Scientist: Which surface does this antibody Fv cover on its target, a BolA family transcriptional regulator from Anaplasmataceae? Here are the sequences.

Target: MGVELFRIEQLLSSAFPGGEVHVRPLAHDGEHYAIRVVSNAFAGKSKLEQHRMVYSALSGIDVHALQIQTEVGKQDEQ

Starting design: VH: QVQLVQSGAEVKKPGASVKVSCKASGYTLPTSISNWVRQAPGQGLEWMGEIDPTDGDTYYDEKFQGRVTMTRDTSISTAYMELSRLRSDDTAVYYCARFVFIRGNIRLYWGQGTTVTVSS VL: DIQMTQSPSFLSASVGDRVTITCRASQSDKKYFAWYQQKPEKAPKRLIYKADNLESGVPSRFSGSGSGTEFTLTISSLQPEDFATYYCQQLLGSTITFGQGTKLEIK

Modelled complex:
């Protein structure tokens, strides 16, 4: 877990307030990460859109490869 | 880097179904979204839909709703597209494609294509 | 979703010519804009990504530019192997979006 992992978590948490953000390295190279984001912001969107939203939140980060998983948050309190 | 190998050419009669497979190798990850695009002879590229191999969620273009089914088998890194009630205008090359994140970029990698011919 | 219109639909040019293909998009983001080349019987091949970045292994005579609603692909000196159909493409919106294509023929 390096400074780059913490930076990725920070960007994603800022982009998806109230959501769940999980980041882990897939290798000890600072270049391969697995990302899981759970957010209500994904409701009604295709997976392409959801993954693009994650990618956009990381526009200042240049890593080799990302494994992205997205899930719609469960929000039933209205 | 990512290699997508599709099943072989198919000849079908109107009213039949076809199921095309797309096997991924290399650093393809289980969360890479699989897409299907077709191209009728002399025509442009037509997106059909997507499947998330992680949870099986699908999103189809409206014109294929009710006729297309996309599935996957993550244990062999393979995605499938099945098109039912075939018509002659479904004659096309069918491509699979997957999104991969490389060097801060979303890249789309293509399979070699599967020719499906629908004729009497 | 996103409308993408290429011009021209057909282009006939001589070896050595400079050619320009334009793509107009109803919505755009340079980060998700690409140009593809497709030769007969082959899958499309990406030439340009992020609107103006040259893909590895693509000859430097190809270049991309543009922002907002208008993007261009330029071939500075047309070669015989450039005979192909060219597509603009975006990964913005709910789906993959392609332009209708520009068929480039060599005189």
């Amino acid at each position: 877990m390096g400074v780059e992992l913490f930076r990725i978590e920070q960007l994603l948490s800022s982009a998806f307030p109230g959501g769940e953000v999980h980041v882990r390295p897939l290798a000890h190279d600072g270049e391969h990460y697995a990302i899981r984001v759970v957010s209500n912001a994904f409701a009604g969107k295709s997976k392409l859109e959801q993954h693009r939203m994650v990618y956009s939140a990381l526009s200042g980060i240049d890593v080799h490869a990302l494994q992205i998983q997205t899930e719609v948050g469960k929000q039933d309190e209205q | 880097q990512v290699q997508l190998v599709q099943s072989g050419a198919e000849v079908k009669k109107p009213g039949a179904s076809v199921k095309v497979s797309c096997k991924a190798s290399g650093y393809t990850l289980p969360t890479s979204i699989s897409n299907w695009v077709r191209q009728a002879p002399g025509q442009g590229l037509e997106w059909m839909g997507e499947i998330d191999p992680t949870d099986g969620d699908t999103y189809y273009d409206e014109k294929f709703q009710g006729r297309v089914t996309m599935t996957r088998d993550t244990s062999i890194s393979t995605a499938y597209m099945e098109l039912s009630r075939l018509r002659s205008d479904d004659t096309a090359v069918y491509y699979c494609a997957r999104f991969v994140f490389i060097r801060g970029n979303i890249r789309l990698y293509w399979g070699q294509g599967t020719t499906v011919t629908v004729s009497s | 979703d996103i409308q993408m219109t290429q011009s021209p639909s057909f282009l006939s040019a001589s070896v050595g010519d400079r050619v320009t293909i334009t793509c107009r998009a109803s919505q755009s983001d340079k980060k998700y804009f690409a140009w593809y080349q497709q030769k007969p019987e082959k899958a499309p091949k990406r030439l340009i990504y992020k609107a103006d970045n040259l893909e590895s292994g693509v000859p430097s005579r190809f270049s991309g530019s543009g922002s907002g609603t208008e993007f261009t692909l330029t071939i500075s000196s047309l070669q015989p192997e450039d005979f192909a159909t060219y597509y603009c493409q975006q990964l913005l919106g709910s789906t993959i979006t392609f332009g209708q294509g520009t068929k480039l023929e060599i005189k």

Colleague: It covers a helical face running from K47 to Y55, the loop residue S46 just before it, and a neighbouring loop and strand from V63 to Q69. Target residues have no prefix, while H: and L: mark the binder's heavy and light chains, each numbered sequentially. Every structure and outcome here is a computed prediction, with no laboratory measurement behind it. Each mutant is built on the best design so far, the incumbent, and compared with it.

Scientist: What does the swap H:D57Q do in CDR-H2?

Colleague: It is predicted to be neutral, so the starting design stays. The aspartate lies against K47 and forms a salt bridge with it, whereas glutamine keeps the contact without the charge. H:D52 and H:D55 also pair with that lysine, which may make this bridge dispensable.

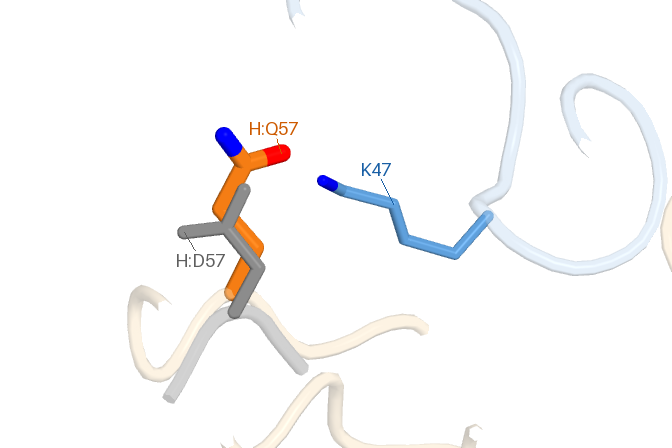
H:D57Q beside K47, with the old side chain gray, the new one orange and target residues blue. Dashes in these pictures mark polar contacts in a single prediction; a bond that most other predictions lack is treated as absent in the text.

Scientist: And H:F101L, in CDR-H3?

Colleague: That mutant is a poorer predicted binder. The phenylalanine rests against Y55, L66 and I68, spanning helix and strand. With leucine, the binder cannot be placed reliably, so its contacts are unknown. A smaller side chain plausibly covers this hydrophobic patch less well.

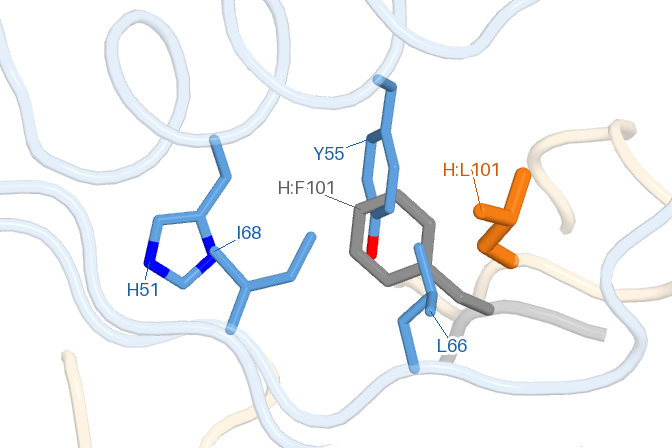
H:F101L with H51, Y55, L66 and I68.

Scientist: How does L:L92E fare in CDR-L3?

Colleague: It is expected to hurt. The leucine only grazes R52, and the glutamate mutant has no dependable modelled arrangement. An acid near an arginine might look attractive, but proximity does not guarantee a salt bridge. The contacts leave this loss unexplained.

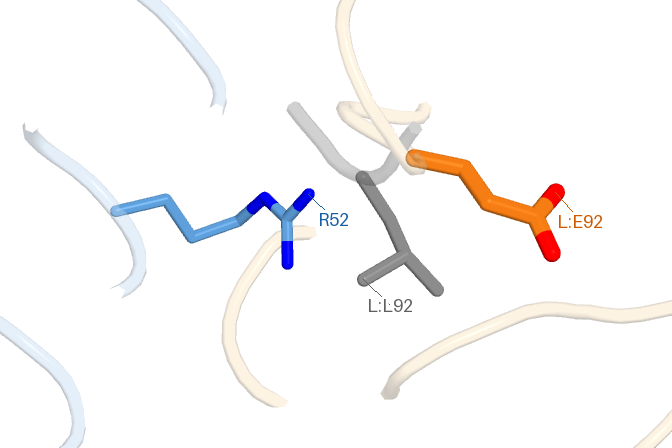
L:L92E near R52, overlaid on the earlier design's pose.

Scientist: What about H:G104D, in CDR-H3?

Colleague: It is predicted to bind far better and becomes the incumbent. The glycine backbone hydrogen-bonds to Y55 and to the backbone of V63, while aspartate merely brushes Y55. Elsewhere, H:F101 trades contact with L66 for H51, and L:L91 now leans against R52 instead of hydrogen-bonding to it. These contacts don't readily explain so large a gain. Replacing flexible glycine may favor a different loop shape, but that is an inference.

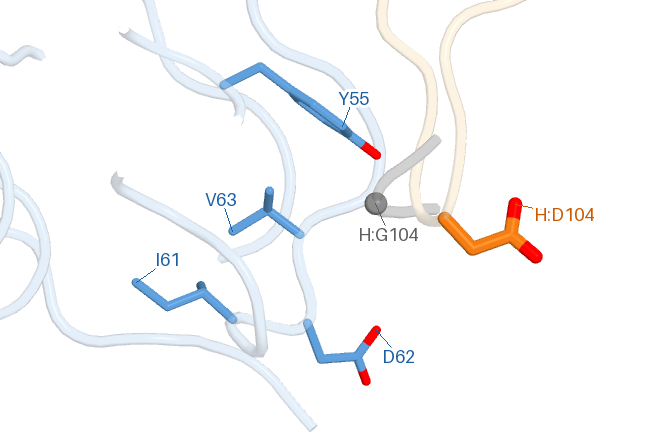
H:G104D with Y55, I61, D62 and V63.

Scientist: With H:D104 in place, what does H:F101L do?

Colleague: It is again predicted to be deleterious. Here the ring touches H51, Y55 and I68, whereas leucine reaches H51 and R52, giving up the strand. Despite some new packing elsewhere, hydrogen bonds disappear between H:E50 and L48, H:R103 and H64, and H:N105 and Y55. Both backgrounds suggest that this position needs the breadth of the aromatic ring.

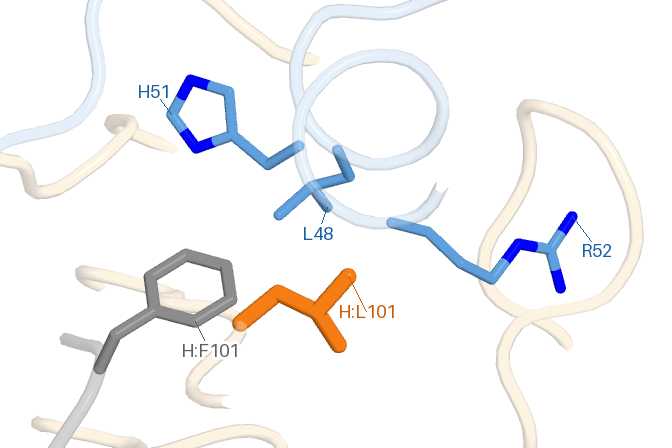
H:F101L with L48, H51 and R52, the old binder overlaid on the new pose.

Scientist: What happens with L:S94H, in CDR-L3?

Colleague: The mutant is expected to be a much weaker binder. The serine nestles against S46 and uses both its backbone and its hydroxyl to hydrogen-bond with S46 and E49, where the loop enters the helix. Histidine yields no trustworthy pose, perhaps because its ring cannot fit that close network.

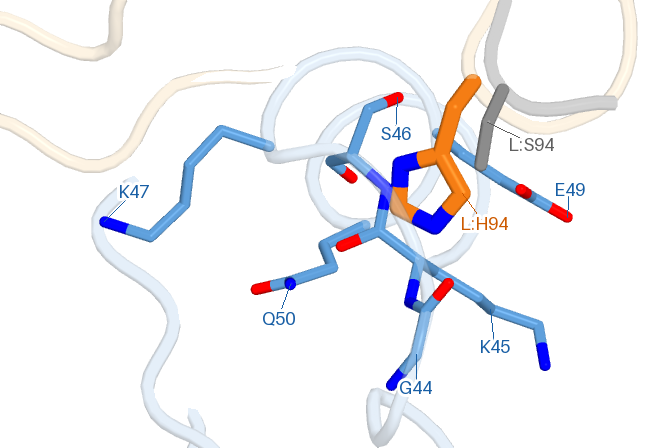
L:S94H overlaid on the earlier pose, near K45, S46, K47 and E49.

Scientist: And H:T31Y, in CDR-H1?

Colleague: Predicted binding is worse. Threonine hydrogen-bonds to the backbone of I68 and touches Q69. Tyrosine lies against Q67 instead, and H:P30 loses its own contact with that residue. A short hydroxyl side chain seems better placed to meet the strand's backbone than one extended by a ring.

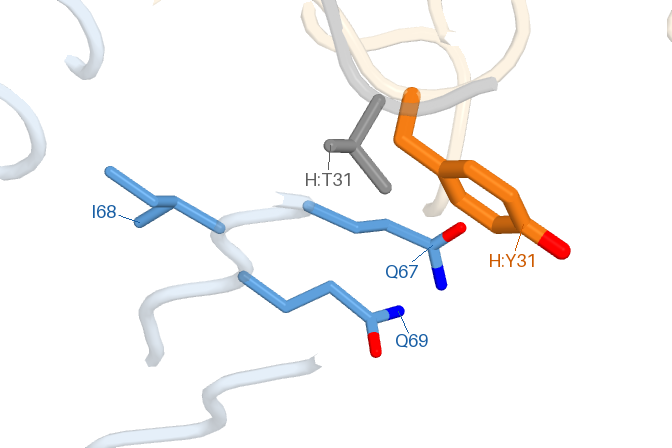
H:T31Y beside Q67, I68 and Q69.

Scientist: What comes of H:D57Y, back in CDR-H2?

Colleague: It is predicted to be beneficial, and joins H:G104D in the incumbent. Tyrosine gives up the salt bridge to K47 but lies along both S46 and K47 and hydrogen-bonds to the backbone of K45. Since glutamine removed the charge without benefit in the starting design, the gain probably comes from the ring and its reach.

Other contacts shift too. H:F101 leaves I68, meets L48 and makes a backbone hydrogen bond to Y55, and L:L91 also reaches L48. The hydrogen bonds from H:N105 to Y55 and from L:Y32 to S56 are lost.

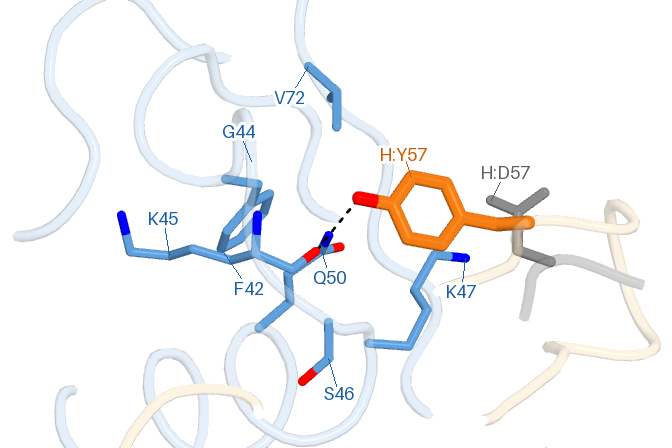
H:D57Y with nearby target residues including K45, S46 and K47.

Scientist: How about H:R103Y, in CDR-H3?

Colleague: Predicted binding is about the same, so arginine stays. Tyrosine loses the salt bridge to D62 but preserves the packing against H64 and the backbone-to-backbone hydrogen bond with it. That suggests the hold on H64 matters more than the charge pair.

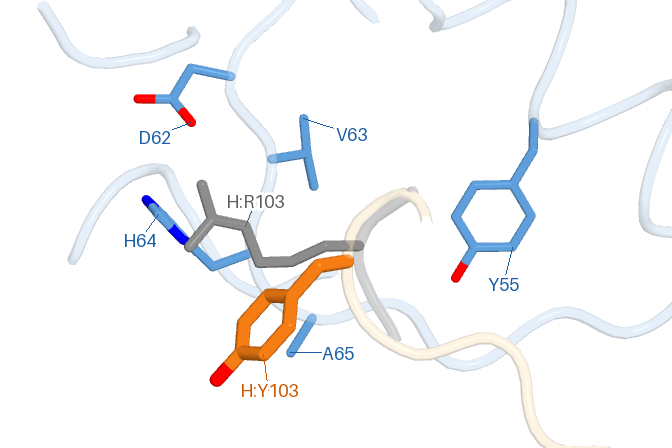
H:R103Y with Y55, D62, V63 and H64.

Scientist: And next door, H:I102V?

Colleague: That swap is predicted to be neutral and isn't kept. Isoleucine and valine both just skim Y55 and H64, so trimming a carbon apparently removes little that the interface uses.

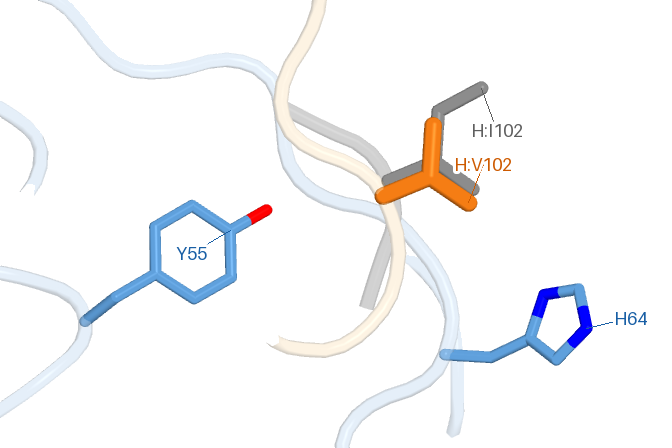
H:I102V near Y55 and H64.

Scientist: What does L:S94H do on the H:G104D + H:D57Y background?

Colleague: Once more it is a far poorer predicted binder. The incumbent's serine has the same hydrogen bonds to S46 and E49, and histidine again leaves the binder's placement uncertain. The added contact from H:Y57 on that target loop does not appear to compensate.

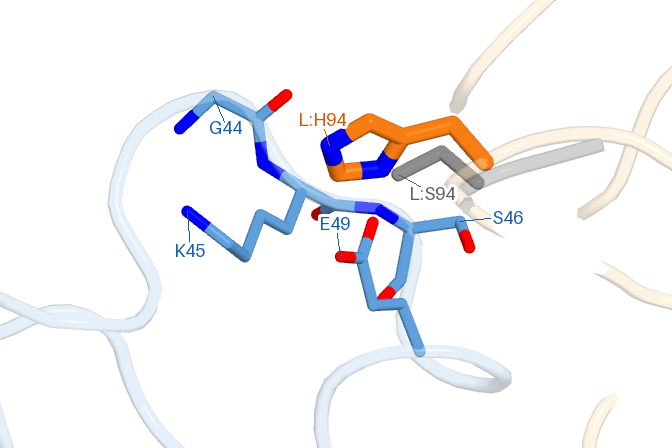
L:S94H overlaid on the earlier pose, with G44, K45, S46 and E49.

Scientist: What is the result of H:D52W, in CDR-H2?

Colleague: It is expected to hurt badly. The aspartate sits against K47 and forms a salt bridge with it, and no reliable complex emerges with tryptophan. The swap removes a charge and adds considerable bulk, so either could be responsible. Acids around the same lysine need not be equally replaceable.

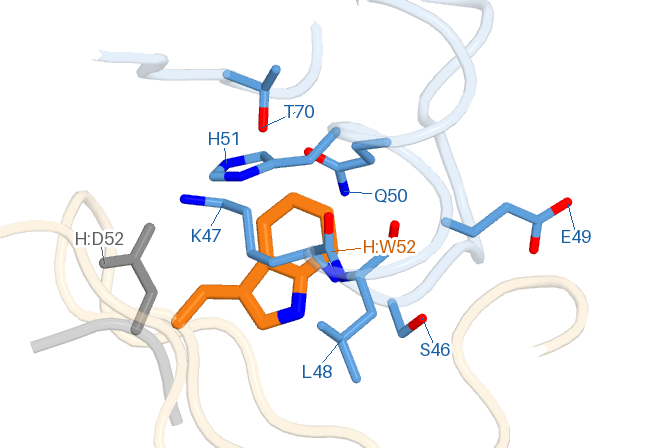
H:D52W overlaid on the earlier pose, near K47, L48, H51 and T70.

Scientist: And H:E50D, in the same CDR?

Colleague: This mutant is predicted to bind worse. Glutamate contacts S46 and K47 and hydrogen-bonds to the backbone of K47 and L48. Backbone NH groups at the start of a helix lack their usual partners, so a carboxylate suits them well. Aspartate has the same charge but hardly reaches these residues, which points to length as the problem. The backbone bond between H:R103 and H64 also goes.

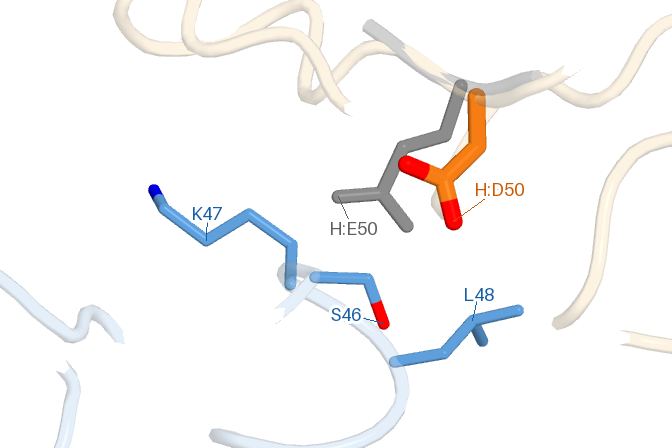
H:E50D with S46, K47 and L48.

Scientist: How does L:S94G compare with the incumbent?

Colleague: It is predicted to be strongly deleterious. Glycine keeps a backbone hydrogen bond to S46 but loses the hydroxyl's bonds and the link to E49, while neighbouring L:G93 loses its bond to R52. Since larger and smaller replacements both fare badly, crowding alone cannot explain this position. The likelier requirement is serine's particular hydrogen-bonding geometry.

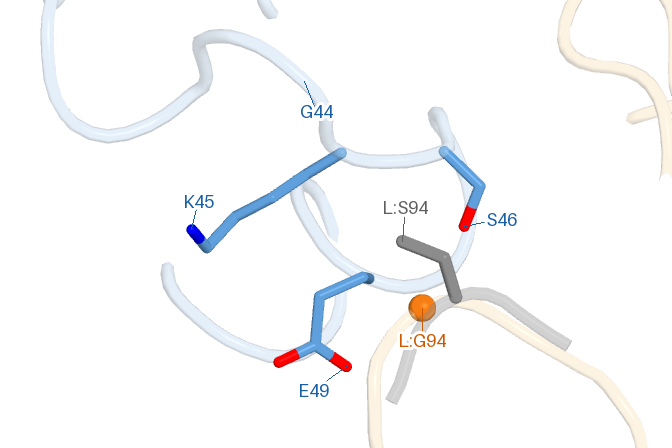
L:S94G with G44, K45, S46 and E49.

Scientist: What about L:Y32F, in CDR-L1?

Colleague: It is expected to be a weaker binder, so tyrosine stays. Tyrosine rests against R52, and phenylalanine touches both R52 and Y55. It is tempting to blame the hydrogen bond to S56, but the incumbent already lacks it. The contacts don't account for this result.

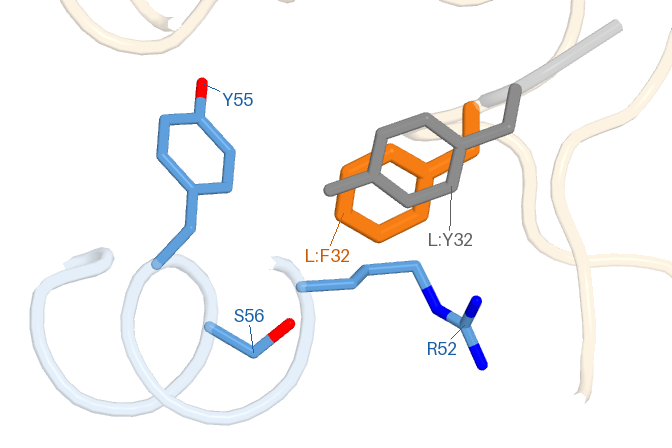
L:Y32F with R52, Y55 and S56.

Scientist: Which design comes out best overall?

Colleague: The one carrying H:G104D + H:D57Y. It is predicted to bind far better than the starting design, with moderate confidence in its modelled interface.

Final design: VH: QVQLVQSGAEVKKPGASVKVSCKASGYTLPTSISNWVRQAPGQGLEWMGEIDPTDGYTYYDEKFQGRVTMTRDTSISTAYMELSRLRSDDTAVYYCARFVFIRDNIRLYWGQGTTVTVSS VL: DIQMTQSPSFLSASVGDRVTITCRASQSDKKYFAWYQQKPEKAPKRLIYKADNLESGVPSRFSGSGSGTEFTLTISSLQPEDFATYYCQQLLGSTITFGQGTKLEIK

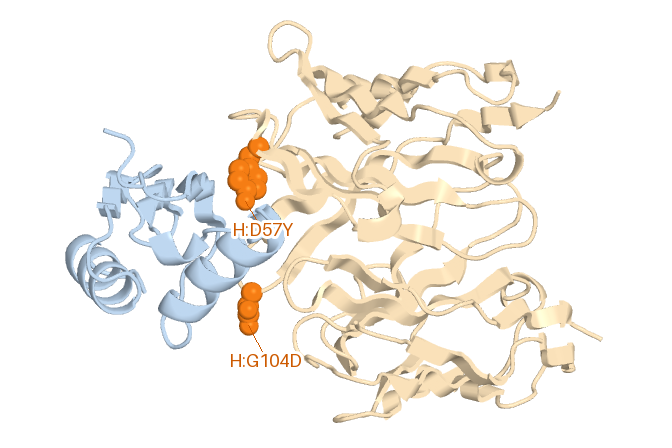
The whole final complex, with the target pale blue, the binder pale orange and the side chains from H:G104D + H:D57Y as orange spheres.

Scientist: So what does this target want from a binder?

Colleague: The predictions favor a precise polar fit around the start of the helix. That means a long carboxylate at H:E50 for the backbone of K47 and L48, a small hydroxyl at L:S94 for S46 and E49, and a compact acid at H:D52 for K47. Beside them, tyrosine at H:57 is favored over another acid, covering S46 and K47 while reaching the K45 backbone.

Along the helix, they favor an aromatic ring at H:F101 against L48, H51, R52 and Y55, and tyrosine at L:32. H:I33, H:F99 and L:I96 add hydrophobic contact around L48, though no swap tests them. Aspartate is strongly preferred to glycine at H:104, possibly through loop shape, while H:I102 and H:R103 tolerate the replacements tried.

The predictions argue against shortening H:E50 or H:F101, replacing L:S94, putting bulky rings at H:T31 or H:D52, and placing an acid at L:L92. Even conservative swaps can lower predicted binding here, so keeping a residue's charge or its ring is not always enough.